Side-chain replacements in a nanobody against a DUF2513 protein

The target is a DUF2513 domain-containing protein from Lacticaseibacillus paracasei, or possibly one domain of it. Its site combines helical residues (including Pro27, Ala28, Ile31, Ala32, Val36, Glu37, Glu41 and Leu45), strand residues (Arg63 and Asp67 to Thr69) and loop residues (Ile24, Glu26 and Gly66). All structures and binding outcomes here are computed, and none is measured.

Target sequence: MRLDPDCIRDVLLTVERHTTYSRIVEPACFIADGLVEKYGEEKLLCHIQKAEAAGFFNEFESRTEGDFTIRGLSTVGHEFLLDSFS

Starting nanobody: DVQLVESGGGLVQPGGSLRLSCAASGRTSSIYLMGWFRQAPGKAREFVVAIGRYGAYVDAVSLEGRFTISRDNAKNTVYLQINSLRPEDTAVYYCASTWGGRFGFITSADDFDYWGQGTLVTVSS

Structure prediction before any mutation:
Amino acid sequence: MRLDPDCIRDVLLTVERHTTYSRIVEPACFIADGLVEKYGEEKLLCHIQKAEAAGFFNEFESRTEGDFTIRGLSTVGHEFLLDSFS
Amino acid sequence: DVQLVESGGGLVQPGGSLRLSCAASGRTSSIYLMGWFRQAPGKAREFVVAIGRYGAYVDAVSLEGRFTISRDNAKNTVYLQINSLRPEDTAVYYCASTWGGRFGFITSADDFDYWGQGTLVTVSS
Repeated sequence: MRLDPDCIRDVLLTVERHTTYSRIVEPACFIADGLVEKYGEEKLLCHIQKAEAAGFFNEFESRTEGDFTIRGLSTVGHEFLLDSFS
Repeated sequence: DVQLVESGGGLVQPGGSLRLSCAASGRTSSIYLMGWFRQAPGKAREFVVAIGRYGAYVDAVSLEGRFTISRDNAKNTVYLQINSLRPEDTAVYYCASTWGGRFGFITSADDFDYWGQGTLVTVSS
């Protein structure tokens, strides 16, 4: 699957938005932000996993493939997101 | 291996409120999304609202924020507060949940793995 920069950026934006004020990011957050409708399940999961593999998340924990938590963006994740706006 | 039991349905007047409950039992640790669908006579089952393990939720836009969902993981129970009831809210309300082994991102009835038997809500003049 080809990397979609818009999808990666949207994933990081959802994580940043939902971790404000000590909240945990969970799969329902991506549904609520419309990313499943925009990209579909397969593409969205692929890009979440690419972001994790790139080190963009601080604490990615998975119970199963579709039941996971993310505590926030890492420093690298924040820098990537900032650069994507320029 | 998951059983869902709804309660709280009944007859109410327009403008009234009801609180529905759905208690899950069995292999509840495997459940990620819990939520509600409804089916009016002669219509397809439609999505109402669902909530994730940590409280993030998705609701149908057509409900205009009149429905509030909450989840008590210690009791494996979700609650649906239905306010400002209208005759068009008359339906059988079904509790549904997804197995967390897949995405759990979907709000289509076909993507939910476990279903309750339903509880009737009647809003009459």

Numbering runs sequentially along each chain, not by an antibody scheme. Every replacement is in the binder, and each candidate is built from and compared with the incumbent, the best design so far.

(1) With p.Gly55Phe + p.Ala56Gly, predicted binding is much weaker. In the incumbent, both CDR2 residues hydrogen-bond to target Glu26 through their backbones, and Ala56 rests against target Glu26, Ala28 and Cys29. The candidate has no reliable pose. A bulky ring may distort this turn, and glycine removes a packing methyl, but the effects are not separated.

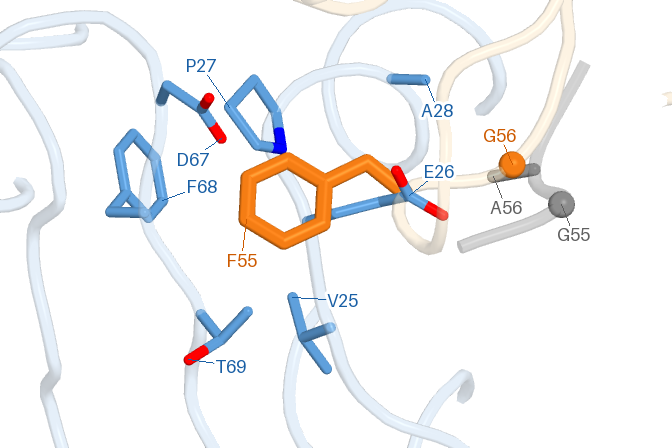
p.Gly55Phe + p.Ala56Gly near target Glu26 and Ala28, with old side chains gray, new ones orange and target residues blue. The close-ups each come from a single predicted structure, whose polar contacts are dashed; the text follows the consensus of the predictions, so the two can differ.

(2) The pair p.Gly52Arg + p.Ala56Arg also weakens predicted binding sharply. Binder Gly52 originally grazes target Glu26 and Ala28, beside the closely packed Ala56. No dependable complex emerges, perhaps because two long side chains lack room despite the nearby negative charge.

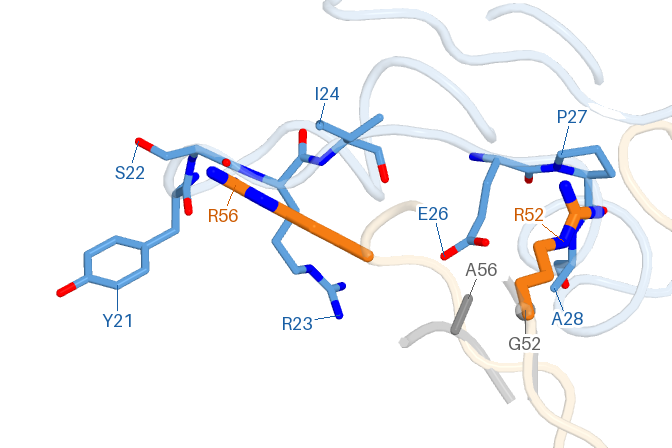
p.Gly52Arg + p.Ala56Arg, overlaid on the incumbent's pose near target Glu26, Pro27 and Ala28.

(3) For p.Tyr32His + p.Gly100Pro, predicted binding is far weaker. Tyr32 in CDR1 hydrogen-bonds to target Glu26 and the Ala28 backbone and lies against Pro27 and Asp67. Gly100 in CDR3 makes backbone hydrogen bonds to target Thr64 and Gly66. The new pose is uncertain. Histidine's shorter reach or proline's missing amide hydrogen could be responsible.

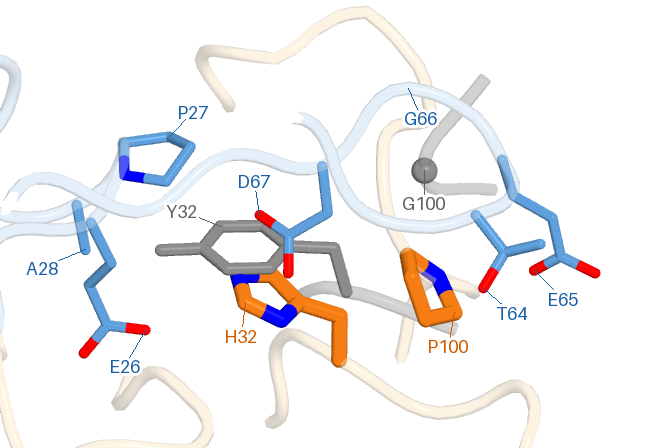
p.Tyr32His + p.Gly100Pro near target Glu26, Pro27, Thr64 and Gly66.

(4) Predicted binding falls steeply with p.Gly52Glu + p.Phe105Tyr. Both original residues make only light contact, Gly52 with target Glu26 and Ala28, and Phe105 in CDR3 with target Val36 and Glu41. The candidate cannot be placed reliably. Since both charges at position 52 appear in weaker predictions, crowding is plausible, although neither is tested alone.

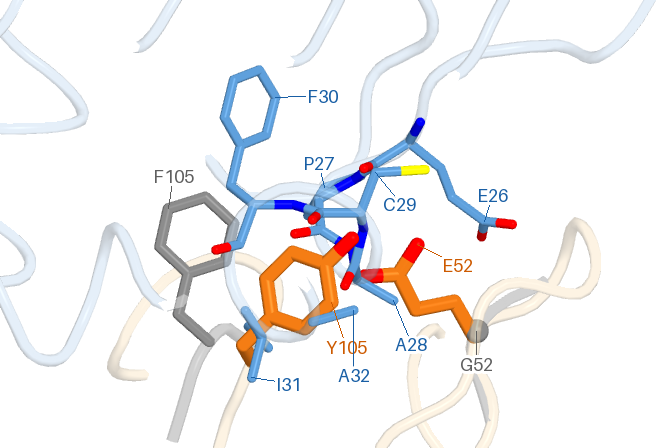
p.Gly52Glu + p.Phe105Tyr, overlaid on the incumbent's pose near target Glu26, Ala28 and Ile31.

(5) Combining p.Tyr54Phe + p.Thr107Gln gives much weaker predicted binding. Tyr54 in CDR2 covers target Ile24, Glu26 and Thr69, while Thr107 in CDR3 has no stable contact. The pose becomes uncertain. Phenylalanine keeps the ring and could keep the backbone hydrogen bond to target Glu26, so the contacts do not explain the loss.

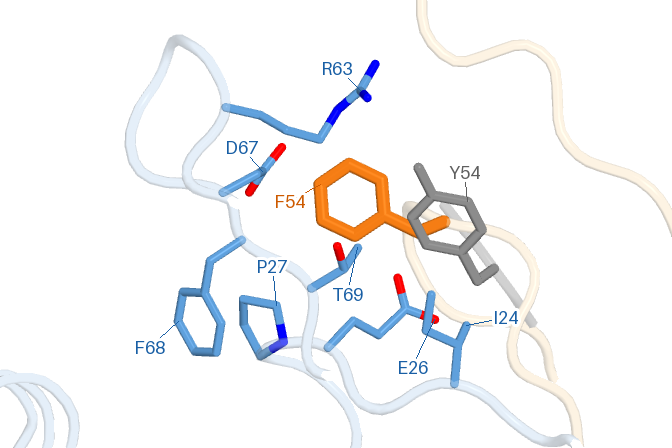
p.Tyr54Phe near target Ile24, Glu26 and Thr69.

(6) The single replacement p.Gly100Leu leaves predicted binding essentially unchanged, and the incumbent stays. Leucine gives up glycine's backbone bonds to target Thr64 and Gly66 and only brushes Asp67. Binder Ser29 also loses its hydrogen bond to target Arg63, and binder Tyr32 its packing on target Asp67. These contacts appear dispensable here.

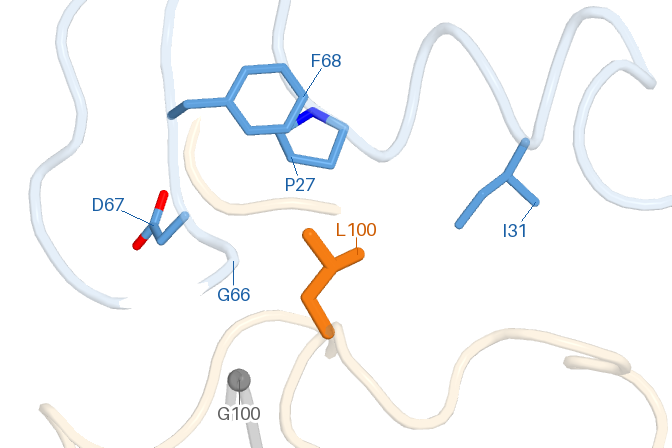
p.Gly100Leu near target Gly66 and Asp67.

(7) With p.Thr107Tyr, predicted binding is stronger, and the candidate becomes the incumbent. Tyrosine just reaches target Glu37, where threonine has no lasting contact. Binder Phe103 gains packing on target Phe30, and binder Gly104 a backbone hydrogen bond to target Glu41. The larger residue may help seat CDR3 against the helical surface.

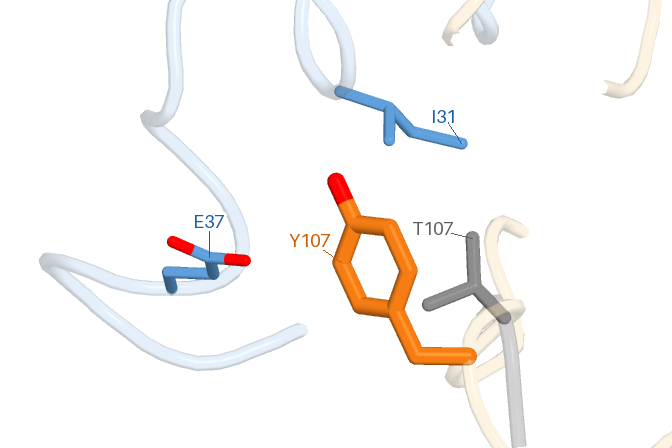
p.Thr107Tyr near target Ile31 and Glu37.

(8) The CDR3 pair p.Thr98Val + p.Ile106Val strengthens predicted binding and is carried forward. Position 98 makes no consistent target contact before or after, and both residues at 106 pack on target Ile31. Binder Tyr32 gains packing on target Glu26, while binder Ala56 loses target Cys29. An adjustment of loop shape is possible, but neither replacement can be credited alone.

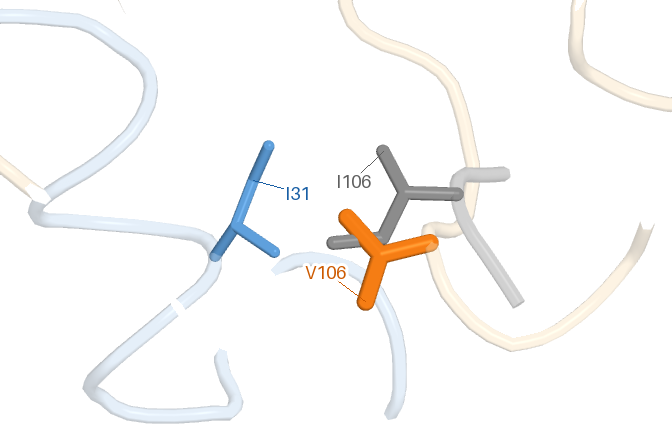
p.Ile106Val beside target Ile31.

(9) Predicted binding is far weaker for p.Arg102Lys + p.Phe103Tyr. In the incumbent's CDR3, Arg102 leans on target Glu41, and Phe103 sits among target Pro27, Ile31, Val36, Glu41, Leu44 and Leu45. Lysine instead skims target Thr64, Gly66 and Asp67. Tyrosine keeps only Leu45 and turns to hydrogen-bond with target Glu65. Binder Phe105 moves onto target Pro27, Phe30 and Ile31, suggesting a less favorable loop arrangement.

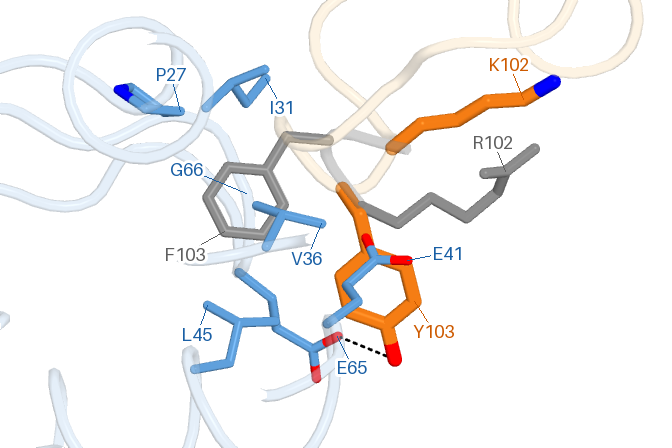
p.Arg102Lys + p.Phe103Tyr near target Glu41, Leu45, Glu65 and Gly66.

(10) On its own, p.Phe103Tyr makes predicted binding much weaker. No trustworthy pose replaces phenylalanine's extensive packing and its backbone hydrogen bond to target Glu41. In this incumbent, the largely nonpolar patch may not accommodate the added hydroxyl.

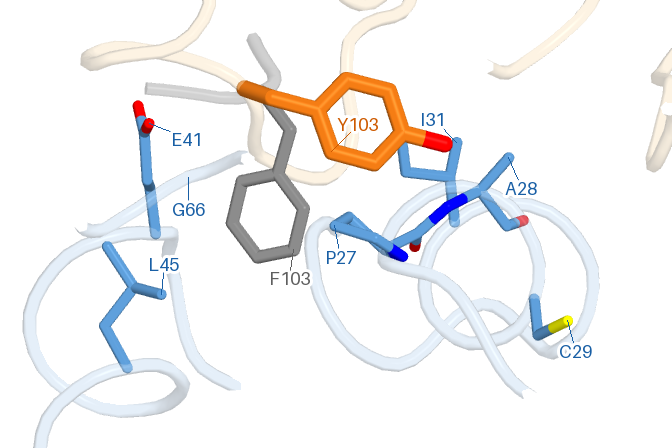
p.Phe103Tyr, overlaid on the incumbent's pose near target Pro27, Ile31, Glu41 and Leu45.

(11) The pair p.Tyr57Arg + p.Arg102His greatly weakens predicted binding. Local contacts persist: position 57 in CDR2 still grazes target Ala32, and 102 still packs on target Glu41. Binder Ala56 regains target Cys29, and binder Gly101 gains a backbone bond to target Glu65. However, binder Tyr32 loses its hydrogen bond to target Glu26 and its packing on Glu26 and Asp67, which may outweigh those gains.

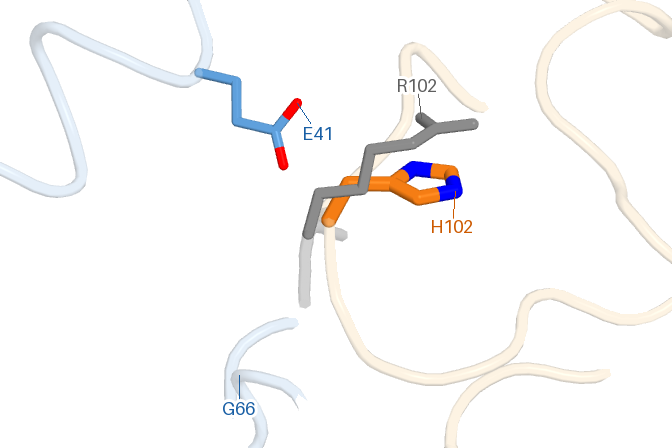
p.Arg102His near target Glu41 and Gly66.

(12) With p.Val58Leu + p.Arg102Tyr, predicted binding is again far weaker. Leucine in CDR2 retains valine's contacts with target Ile31 and Ala32, but tyrosine meets target Glu41 only lightly, and binder Ala56 leaves target Ala28. The longer leucine may nudge CDR2 outward, though the lost charge at 102 could also contribute.

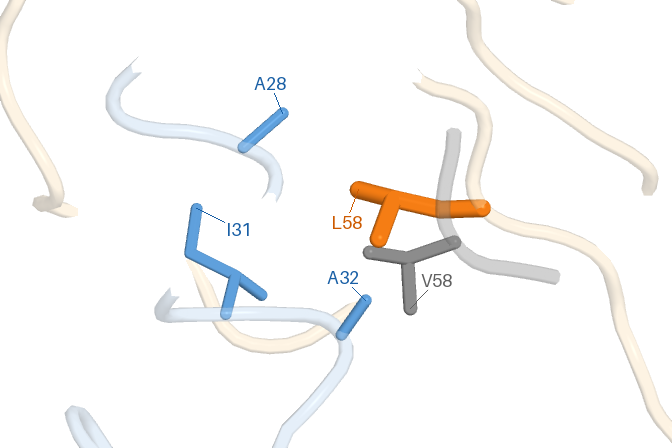
p.Val58Leu near target Ala28, Ile31 and Ala32.

(13) For p.Phe103Tyr + p.Phe112Ala, predicted binding is stronger, and both replacements enter the incumbent. Tyr103 loses the Leu44 contact and the backbone bond to Glu41 on the target, but keeps the rest of that patch and hydrogen-bonds to the target Gly66 backbone. Binder Tyr107 gains target Val36, while binder Tyr32 loses packing on target Glu26. Position 112 in CDR3 has no stable target contact in either form, yet it alone distinguishes this candidate from candidate 10. Removing its ring may let the loop position tyrosine suitably. Alanine is not tested by itself.

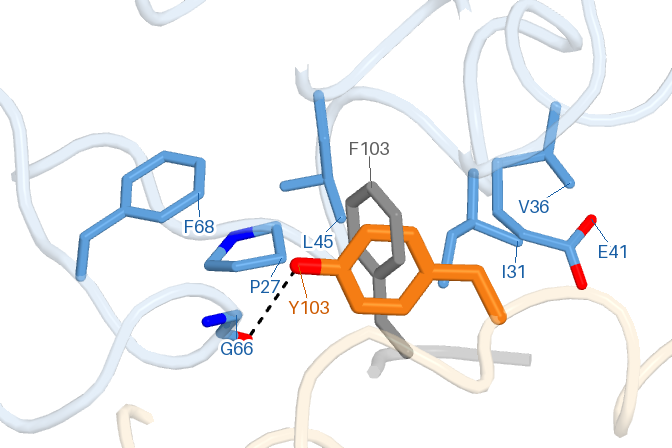
p.Phe103Tyr near target Pro27, Ile31, Val36, Leu45 and Gly66.

(14) Predicted binding becomes much weaker with p.Gly100Ile + p.Tyr107Val. Isoleucine packs on target Gly66 and Asp67, where glycine only grazes Gly66. Valine loses tyrosine's packing on target Val36 and Glu37 and its hydrogen bond to the Glu37 backbone. Binder Tyr32 trades packing on target Asp67 for Ala28, and binder Arg53 stops packing on target Arg63. Candidates 6 and 7 point toward the lost tyrosine as the likelier cause, without isolating it.

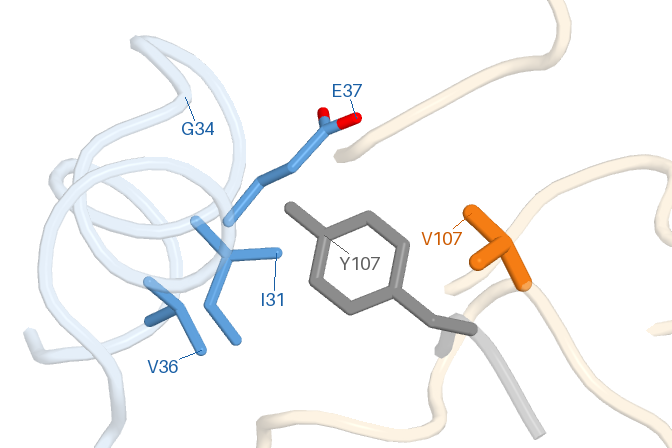
p.Tyr107Val near target Val36 and Glu37.

(15) The combination p.Trp99Val + p.Arg102Lys yields far weaker predicted binding. Neither original CDR3 residue contacts the target consistently in this incumbent, yet the candidate has no reliable pose. Direct contacts offer no explanation, though tryptophan might support the loop from within.

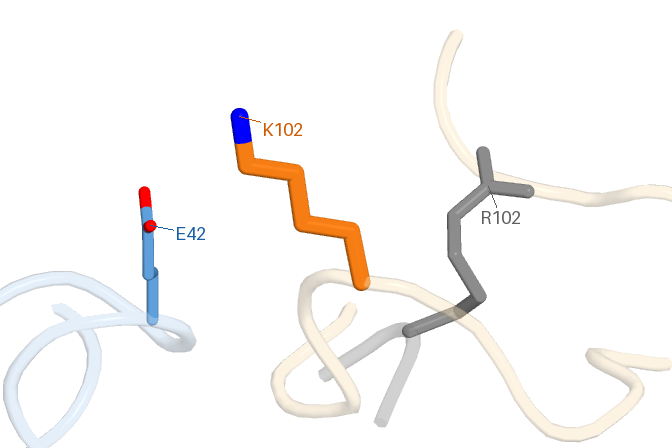
p.Arg102Lys, overlaid on the incumbent's pose near target Glu42.

(16) Alone, p.Arg102Lys makes no appreciable difference to predicted binding and is not retained. Lysine keeps the positive charge and lightly touches target Glu41, where arginine has no stable contact. This implicates p.Trp99Val, alone or in combination, in the preceding loss.

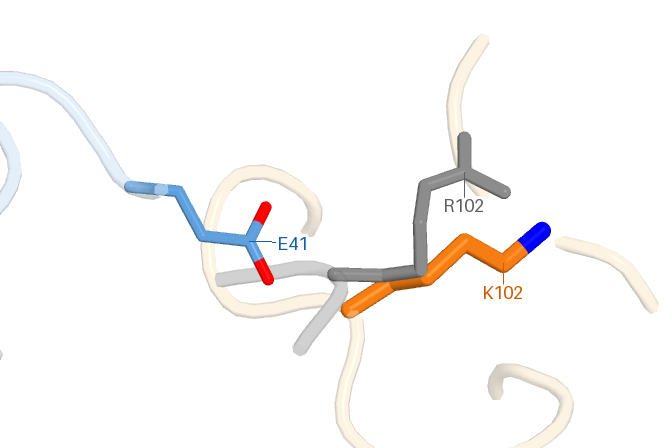
p.Arg102Lys near target Glu41.

(17) With p.Ser29Thr + p.Val58Pro, predicted binding is much weaker. Ser29 in CDR1 makes a backbone hydrogen bond to target Arg63, and Val58 packs on target Ile31 and Ala32. The candidate's placement is uncertain. Proline's backbone constraint seems the more disruptive change, but the two are not separated.

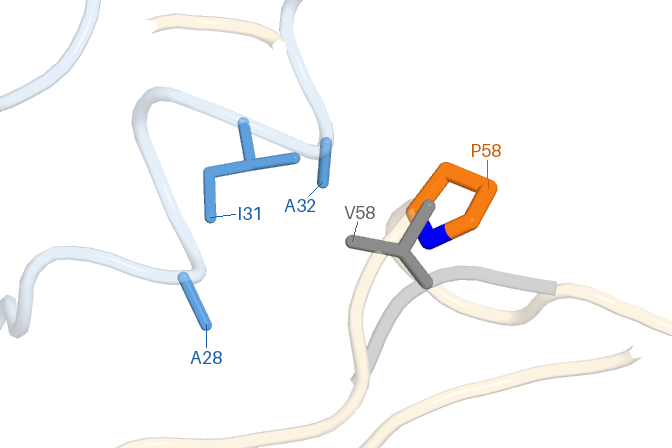
p.Val58Pro, overlaid on the incumbent's pose near target Ala28, Ile31 and Ala32.

The best design is candidate 13, carrying p.Thr98Val + p.Phe103Tyr + p.Ile106Val + p.Thr107Tyr + p.Phe112Ala, all in CDR3. Its predicted binding is far stronger than that of the starting nanobody, and its interface is modelled with confidence.

Final nanobody: DVQLVESGGGLVQPGGSLRLSCAASGRTSSIYLMGWFRQAPGKAREFVVAIGRYGAYVDAVSLEGRFTISRDNAKNTVYLQINSLRPEDTAVYYCASVWGGRYGFVYSADDADYWGQGTLVTVSS

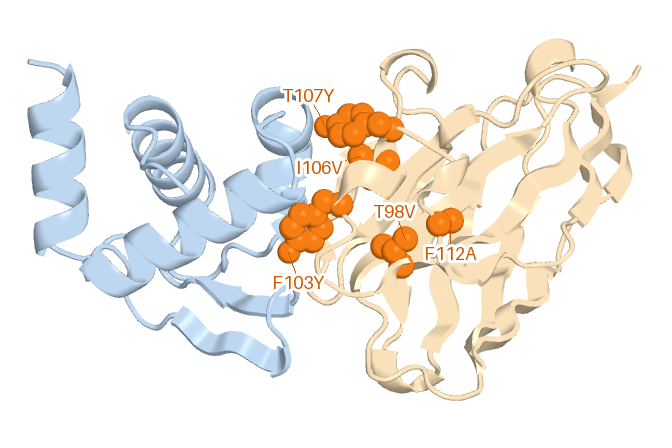
The final complex, with the target pale blue, the binder pale orange and the replaced side chains as orange spheres.

The predictions favor a binder that surrounds target Glu26 with hydrogen bonds from Tyr32 and the backbone of residues 53 to 56. Small residues at binder positions 52, 55 and 56 appear to suit this close approach. Binder Tyr54 covers target Ile24 and Thr69, and binder Arg53 forms a salt bridge with target Asp67. Target Ile31 takes aliphatic side chains, here binder Leu33, Val58 and Val106.

On the helical surface, the predictions favor an aromatic ring at binder position 103, against target Pro27, Ile31, Val36 and Leu45, and tyrosine at 107, reaching target Val36 and Glu37. Tyrosine at 103 is favored only together with Ala112. Leucine at 100 and lysine at 102 are each tolerated where tested alone. Changes to avoid, on evidence mostly from paired replacements, are bulk in the CDR2 turn, leucine or proline at 58, loss of Tyr32 or Trp99, and a short side chain at 107.